Biochemist: The target is a bacterial arsenate reductase, an enzyme that converts arsenate to arsenite. The site spans a helical surface and neighbouring loops, and the binder is an antibody Fv.

Target: MALTIWHNPRCSKSRATLALIEAAGIDPEVRRYLDDPPSPAELGATLEALGLQPWELARMGEPLAAELGLSDLRRDATARDEWIAILSANPRLIERPVVITGDGRAALGRPPENVAGLL

Starting Fv: VH: EVQLVQSGAEVKKPGESLKISCKGSGYNFLFSFIGWVRQMPGKGLEWMGMISFYRSKKRYSPSFQGQVTISADKSITTAYLQWSSLKASDTAMYYCARIEYTPMEVVSDPWGQGTLVTVSS VL: DIVMTQTPLSSPVTLGQPASISCRSSQSLEDDDGGNYLSWLQQRPGQPPRLLIYKGDERASGVPDRFSGSGAGTDFTLKISRVEAEDVGVYYCMQEKQFPFTFGGGTKVEIK

This is the structural model for those sequences.
Amino acid sequence: MALTIWHNPRCSKSRATLALIEAAGIDPEVRRYLDDPPSPAELGATLEALGLQPWELARMGEPLAAELGLSDLRRDATARDEWIAILSANPRLIERPVVITGDGRAALGRPPENVAGLL
Amino acid sequence: EVQLVQSGAEVKKPGESLKISCKGSGYNFLFSFIGWVRQMPGKGLEWMGMISFYRSKKRYSPSFQGQVTISADKSITTAYLQWSSLKASDTAMYYCARIEYTPMEVVSDPWGQGTLVTVSS
Amino acid sequence: DIVMTQTPLSSPVTLGQPASISCRSSQSLEDDDGGNYLSWLQQRPGQPPRLLIYKGDERASGVPDRFSGSGAGTDFTLKISRVEAEDVGVYYCMQEKQFPFTFGGGTKVEIK
């Protein structure tokens, strides 16, 4: 089973999600997305697999989100590409962990149990 | 090489207006901030405010809110600090610095060379 | 605003001897991921500030290894293991956890 986790080792939810995957007997590809950010195309595909809009994957509690004025950015189709570009350029704003299967399914490990259906 | 180059020294009288500049180069500054720092003669450093080139979103330190205007021109990667009516107490060295929100930390680097503003009768 | 308290105010040192500068914040500078939003700046006479240390203990590019940062939470230290003539200047700690970012009062390092 091909499975990738967008992992932040400093995040408790990310660590707990990785532990769930490993307990299921799976050795996932661990992507350090903060060092290797997803491209806009990759984010777009991942958001579709998640069933989320980009503003729903954004960590709006980050000081950077407020400082860039993201609360004022439109949350509709006219701004979707702009949101994706912002997240790709500023990966600290991407909510984690994201888990992606080789067959194109995805879940956000918040809570970590959300990924159980992928395993 | 990432650089910030500030406009030259200014000698002004109280009541005059002034606009000084900080031009960035050598990097894509779209999601960076340019912050302004005041250093009064013989004193320490204090942040005045900052602005991003992304939608010109800006923040002021409370003691500088309403005292200065910070602005930016994305097309030439330049930030500005502006007074509508200078006071003698505005005499200081003014620095700009890039504030970068990297994936793991906040970094203030590089700094501009400084702009000395002298306001005297 | 986070208040930054820096000691000593002045640090006269013999060439080749160590210097140690302390910085204390009124609030923890740790983020949720265990990082510290604390930088150290050097301002040589007549020059702009220069970043020495970020994240509490990481040297900026081009900074000699005689400079080291340590500490966490509310208490931080900058050490210069062997002071050189070029190290004369004023050193500031600065927090970047929340805006407005704030500086310590500065420590003047000078050769005696």
């Amino acid at each position: 089973m091909a499975l990738t986790i967008w992992h932040n080792p400093r995040c408790s939810k990310s660590r707990a999600t990785l532990a769930l995957i490993e307990a299921a007997g799976i050795d996932p590809e661990v992507r350090r997305y903060l060092d290797d950010p997803p491209s806009p195309a990759e984010l777009g595909a991942t958001l579709e697999a998640l069933g989320l809009q980009p503003w729903e994957l954004a960590r709006m509690g980050e000081p950077l989100a407020a400082e860039l004025g993201l609360s004022d950015l439109r949350r509709d189709a006219t701004a979707r590409d702009e949101w994706i570009a912002i997240l790709s350029a500023n990966p600290r704003l991407i909510e984690r962990p994201v888990v992606i299967t080789g067959d194109g399914r995805a879940a956000l490990g918040r809570p970590p149990e959300n990924v159980a259906g992928l395993l | 090489e990432v650089q910030l180059v500030q406009s030259g020294a200014e000698v002004k009288k109280p009541g005059e207006s002034l606009k000084i500049s900080c031009k960035g180069s050598g990097y894509n500054f779209l999601f960076s901030f340019i912050g302004w720092v005041r250093q009064m003669p013989g004193k320490g450093l204090e942040w005045m405010g900052m602005i991003s080139f992304y939608r010109s979103k800006k923040r002021y330190s409370p003691s500088f809110q309403g005292q200065v205007t910070i602005s930016a021109d994305k097309s030439i990667t330049t930030a500005y600090l502006q007074w509508s009516s200078l006071k003698a107490s505005d005499t200081a060295m003014y620095y700009c610095a890039r504030i970068e929100y990297t994936p793991m930390e906040v970094v203030s680097d590089p700094w501009g060379q400084g702009t000395l503003v002298t306001v005297s009768s | 605003d986070i208040v930054m308290t820096q000691t000593p105010l002045s640090s006269p040192v013999t060439l080749g001897q160590p210097a140690s500068i302390s910085c204390r914040s009124s609030q923890s500078l740790e983020d949720d991921d265990g990082g510290n939003y604390l930088s150290w700046l050097q301002q040589r006479p007549g020059q702009p500030p220069r970043l020495l240390i970020y994240k509490g203990d990481e040297r900026a590019s081009g900074v000699p290894d005689r400079f080291s940062g340590s500490g966490a939470g509310t208490d931080f230290t900058l050490k210069i293991s062997r002071v050189e003539a070029e190290d004369v200047g004023v050193y500031y700690c600065m927090q970047e956890k929340q805006f407005p970012f704030t500086f310590g009062g500065g420590t003047k390092v000078e050769i005696k």

How do they meet?

Structural biologist: All structures and outcomes here are computed predictions, untested by experiment. Numbering is sequential along each chain, and residues without VH or VL are the target's. The first two VH binding loops cover L64, E67, L68 and I86, the third reaches L34 and R92, and VL faces R10 and R96.

Biochemist: With the start as our incumbent, the best design so far, what do VH Y54E and VL F99A do?

Structural biologist: Predicted affinity holds steady. VH Y54 lies against L68, E82 and I86 and hydrogen-bonds to E82; glutamate gives that up and brings like charges together. However, VH R55 gains a salt bridge to E82 and hydrogen bonds to the L68 and G69 backbone, which may compensate. VL 99 only grazes E67 either way. The incumbent stays.

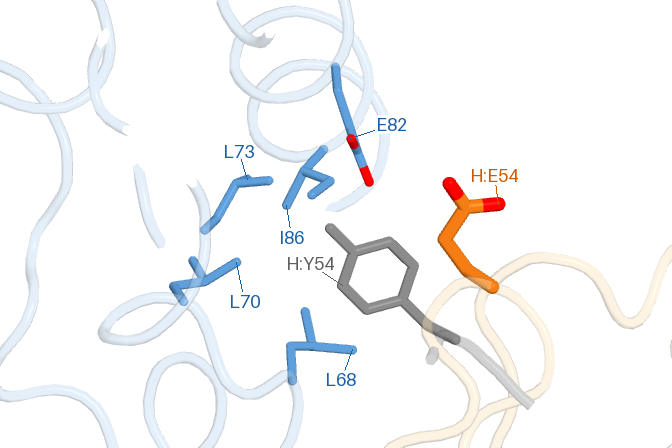
VH Y54E near L68, E82 and I86, with the old side chain gray, the new one orange and target residues blue. The close-ups each come from a single predicted structure, whose polar contacts are dashed; the text goes by what most predictions agree on, which may be fewer bonds.

Biochemist: And VH Y101V with VL D33N?

Structural biologist: Predicted affinity falls sharply. In the incumbent, VH Y101 rests on L64 and R92, while VL D33 touches R10 and pairs with R96. The mutant cannot be placed reliably; losing the ring, the charge or both could be responsible.

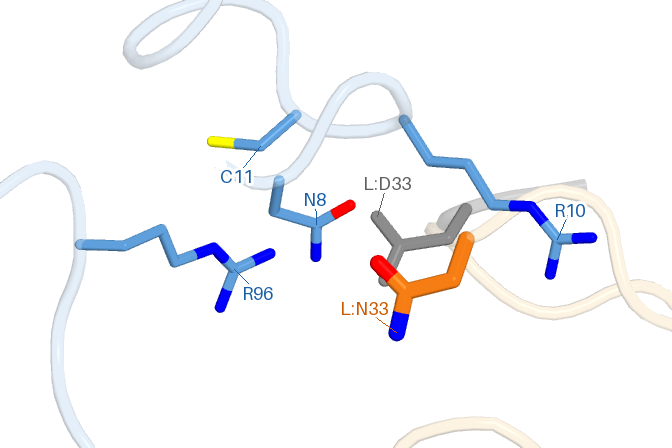
VL D33N, overlaid on the earlier pose, near R10 and R96.

Biochemist: What about VH M104V?

Structural biologist: It is predicted to be harmless, though it isn't kept. Methionine lies against R10 and L34, whereas valine only brushes L34 and R92, so that packing seems dispensable.

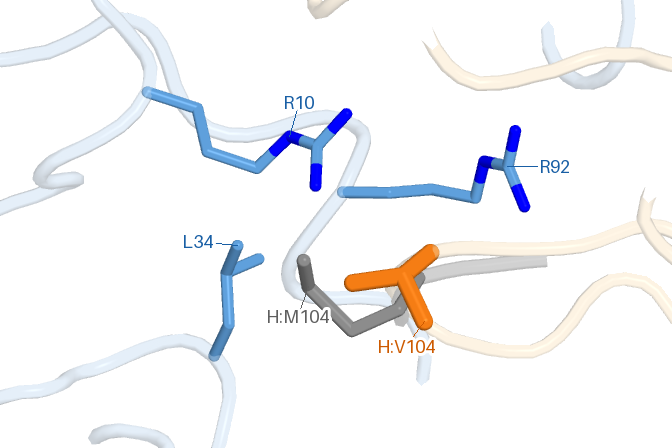
VH M104V with R10, L34 and R92.

Biochemist: VH K57N together with VH M104E?

Structural biologist: Predicted binding is about the same, so the incumbent remains. Asparagine keeps the lysine's L68 contact and trades G69 for a hydrogen bond to the E67 backbone. The glutamate hardly reaches R10 or R92, despite their opposite charge.

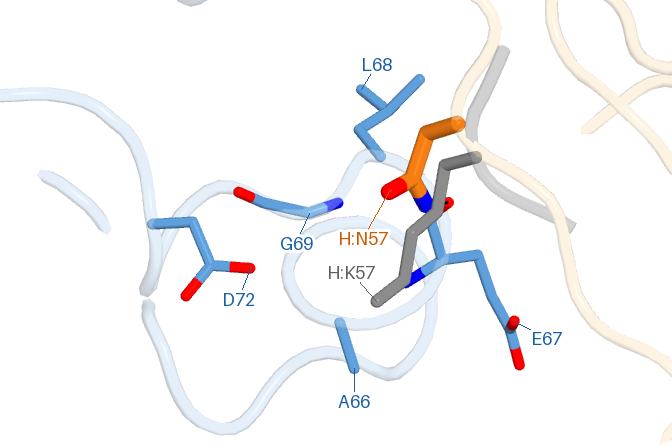
VH K57N beside E67, L68 and G69.

Biochemist: How do VH F33Y and VL D33Y fare?

Structural biologist: They are predicted to impair binding severely, leaving no dependable pose. VH F33 sits against L64, E67 and L68, where an added hydroxyl may not fit, and tyrosine at VL 33 cannot form the R96 salt bridge. Either could matter.

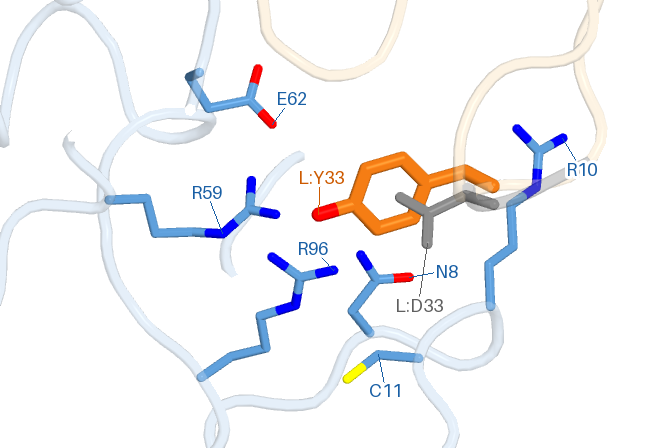
VL D33Y, overlaid on the earlier pose, near N8, R10 and R96.

Biochemist: And VH F31I with VH Y54L?

Structural biologist: Predicted affinity drops steeply, and the pose becomes uncertain. VH F31 normally contacts L68, I86, A89 and N90, sharing a hydrophobic patch with VH Y54. Two smaller aliphatic side chains probably cover it poorly.

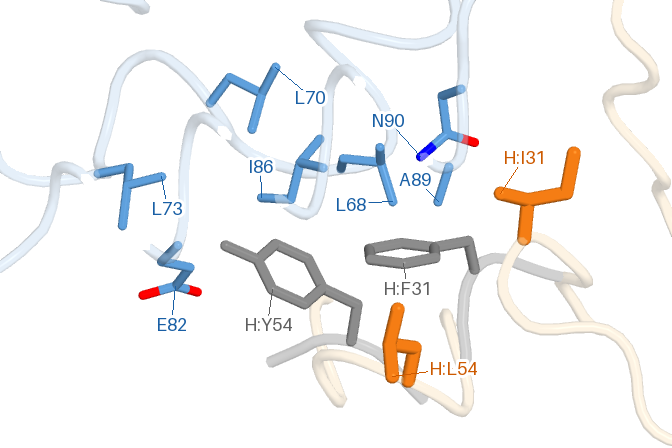
VH F31I and VH Y54L around L68, E82, I86 and A89.

Biochemist: What if VH Y101V comes with VL F99I?

Structural biologist: That is predicted to be very harmful, with no trustworthy complex. VL F99 only skims E67, so suspicion falls on removing the tyrosine from L64 and R92, although this pair cannot prove it.

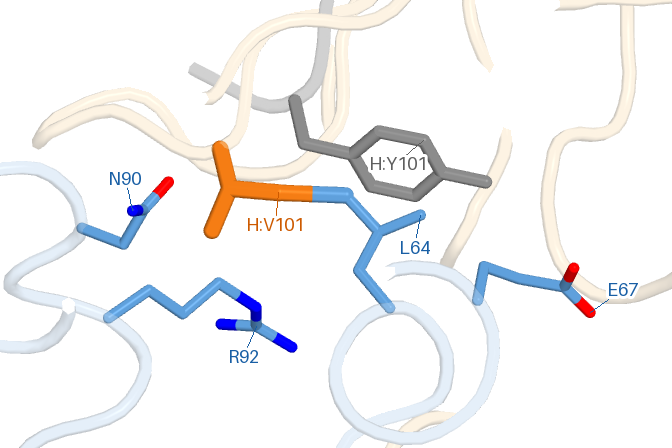
VH Y101V near L64 and R92.

Biochemist: VH S52Y alone?

Structural biologist: Predicted affinity falls a long way. Serine sits just within reach of E67 and L68. A bulky ring may crowd them, but there is no reliable structure to confirm that.

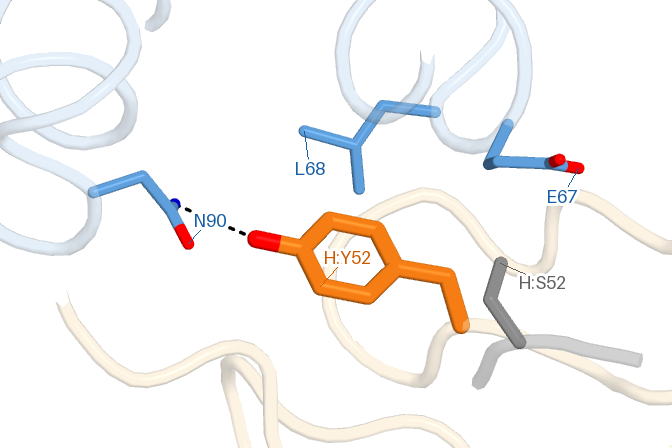
VH S52Y beside E67, L68 and N90.

Biochemist: How about VH Y101P and VL Y37L?

Structural biologist: The pair is predicted to impair binding badly, and its placement is unresolved. Proline removes the ring from L64 and R92 and may distort the loop, while leucine replaces a tyrosine lightly touching R92.

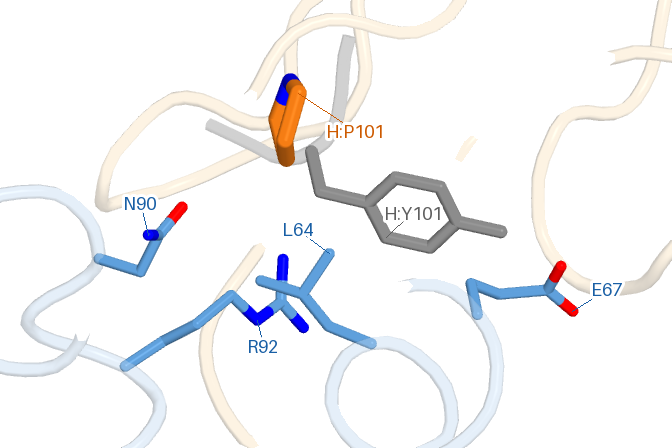
VH Y101P with L64, E67 and R92.

Biochemist: And VH F33G plus VH V106I?

Structural biologist: There is a large fall in predicted affinity, with no credible pose. Glycine leaves no side chain to cover L64, E67 and L68. That seems the likelier cause, since VH V106 scarcely meets R92.

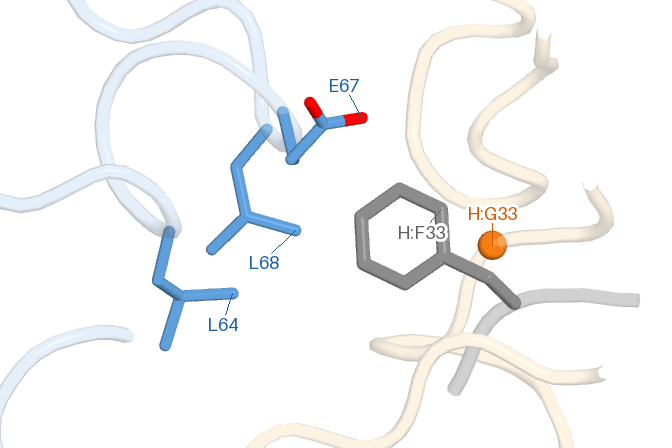
VH F33G facing L64, E67 and L68.

Biochemist: What happens with VH T102L and VL G35Y?

Structural biologist: Predicted affinity rises, making this the incumbent. Tyrosine lies against R10, which glycine hardly reached, and VL K55 no longer sits near that like charge. VH 102 keeps its backbone hydrogen bond to R92. Aromatic rings suit arginine's flat charged group, so the tyrosine plausibly helps, but neither substitution is isolated.

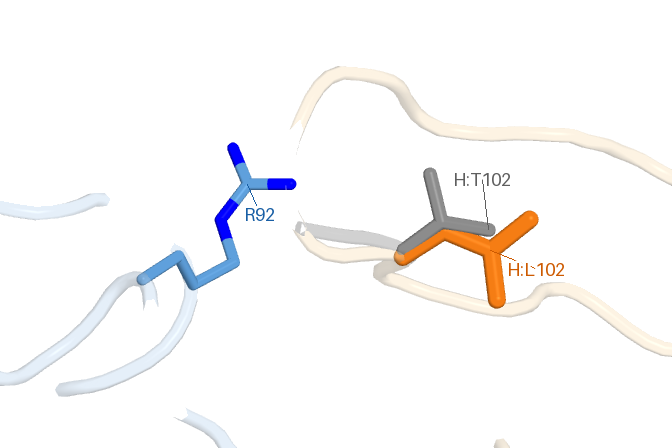
VH T102L beside R92.

Biochemist: From there, VH P103E and VL D33Q?

Structural biologist: They are predicted to be harmful and are dropped. Glutamate keeps the proline's L34 contact and adds bonds to N8, R92 and R96. But VL D33 had bonded to N8, R10 and R96, and glutamine merely grazes R10. VL Y37 also loses its hydrogen bond to R92, and VL K55 approaches R10 again. The VL losses apparently outweigh the VH gains.

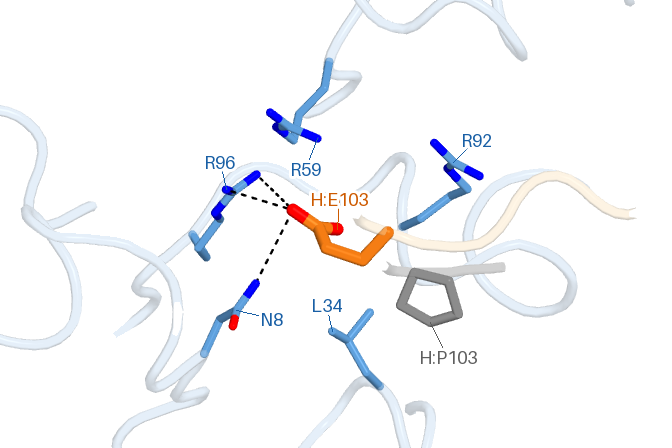
VH P103E near N8, L34, R92 and R96, with the old binder overlaid on the new pose.

Biochemist: What does VH S52E do?

Structural biologist: Predicted affinity falls, so serine stays. Glutamate makes fuller contact with L68, and VH R55 gains a hydrogen bond to that residue's backbone, but VH Y54 loses its L68 contact. As with tyrosine here, size may be the problem.

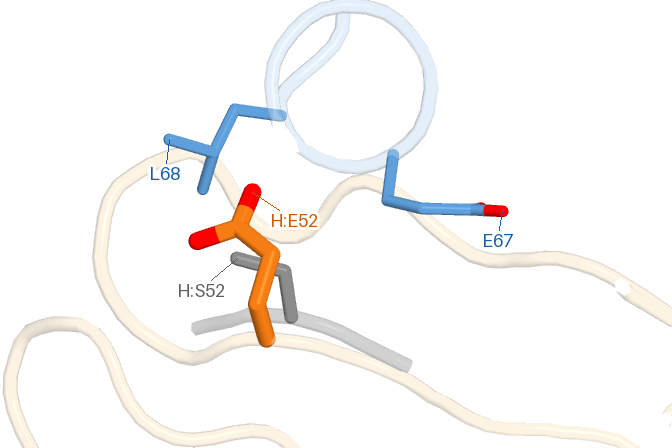
VH S52E next to E67 and L68.

Biochemist: And VH Y101I by itself?

Structural biologist: It is predicted to impair binding drastically, with no convincing pose. This isolates the position: a branched hydrophobic side chain seems unable to replace the tyrosine against L64 and R92.

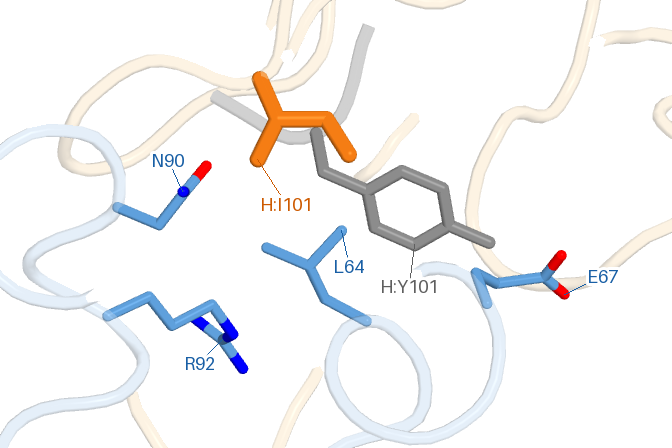
VH Y101I near L64, N90 and R92.

Biochemist: VL D32E with VL F99V?

Structural biologist: Together they are predicted to improve binding, and both join the incumbent. VL 32 shifts its glancing contact from R10 to R59, VL 99 still skims E67, and VL D33 loses its hydrogen bond to N8. These contacts don't explain the gain.

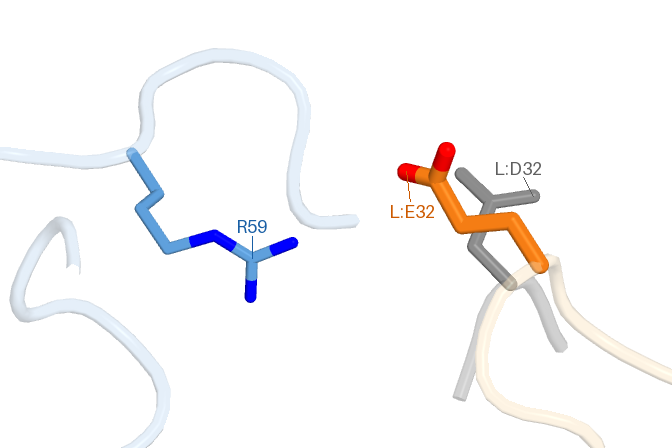
VL D32E beside R59.

Biochemist: What about VH E105A?

Structural biologist: It is predicted to be helpful and is kept. The hydrogen bond to R92 involves the backbone and survives with alanine, while VL D33 regains its bond to N8. Shedding a charge that had no salt bridge may make burial less costly.

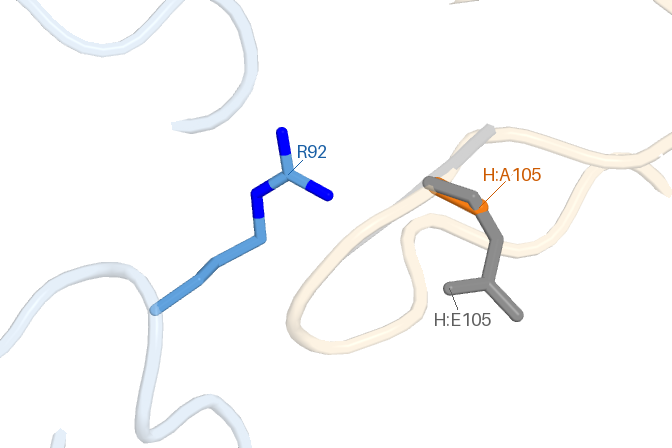
VH E105A next to R92.

Biochemist: Which design comes out best overall?

Structural biologist: The one carrying VH T102L, VH E105A, VL D32E, VL G35Y and VL F99V. Its predicted binding is far better than the start's. In its confidently modelled interface, VL E32 forms salt bridges with R59 and R96, though it lies near the like charge of E62, and VH K57 pairs with D72.

Final Fv: VH: EVQLVQSGAEVKKPGESLKISCKGSGYNFLFSFIGWVRQMPGKGLEWMGMISFYRSKKRYSPSFQGQVTISADKSITTAYLQWSSLKASDTAMYYCARIEYLPMAVVSDPWGQGTLVTVSS VL: DIVMTQTPLSSPVTLGQPASISCRSSQSLEDEDGYNYLSWLQQRPGQPPRLLIYKGDERASGVPDRFSGSGAGTDFTLKISRVEAEDVGVYYCMQEKQVPFTFGGGTKVEIK

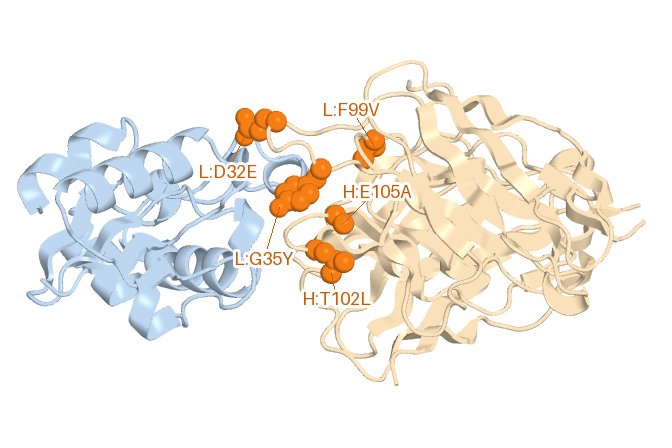
The final complex, with the target pale blue, the binder pale orange and side chains that differ from the start as orange spheres.

Biochemist: So what does this target want from a binder?

Structural biologist: The predictions favor aromatic rings on the helical surface: most clearly VH Y101 against L64 and R92, and probably VH F31 and VH F33 around L68. Facing R10, R59 and R96, they favor acidic side chains at VL 32 and VL 33 and tyrosine at VL 35, though that evidence comes from paired substitutions. Leucine at VH 102 and alanine at VH 105 suit the backbone bonds to R92, while VH 104 and VL 99 tolerate variety. They argue against enlarging VH S52, replacing the VH Y101 ring with an aliphatic side chain and, less certainly, neutralizing VL D33.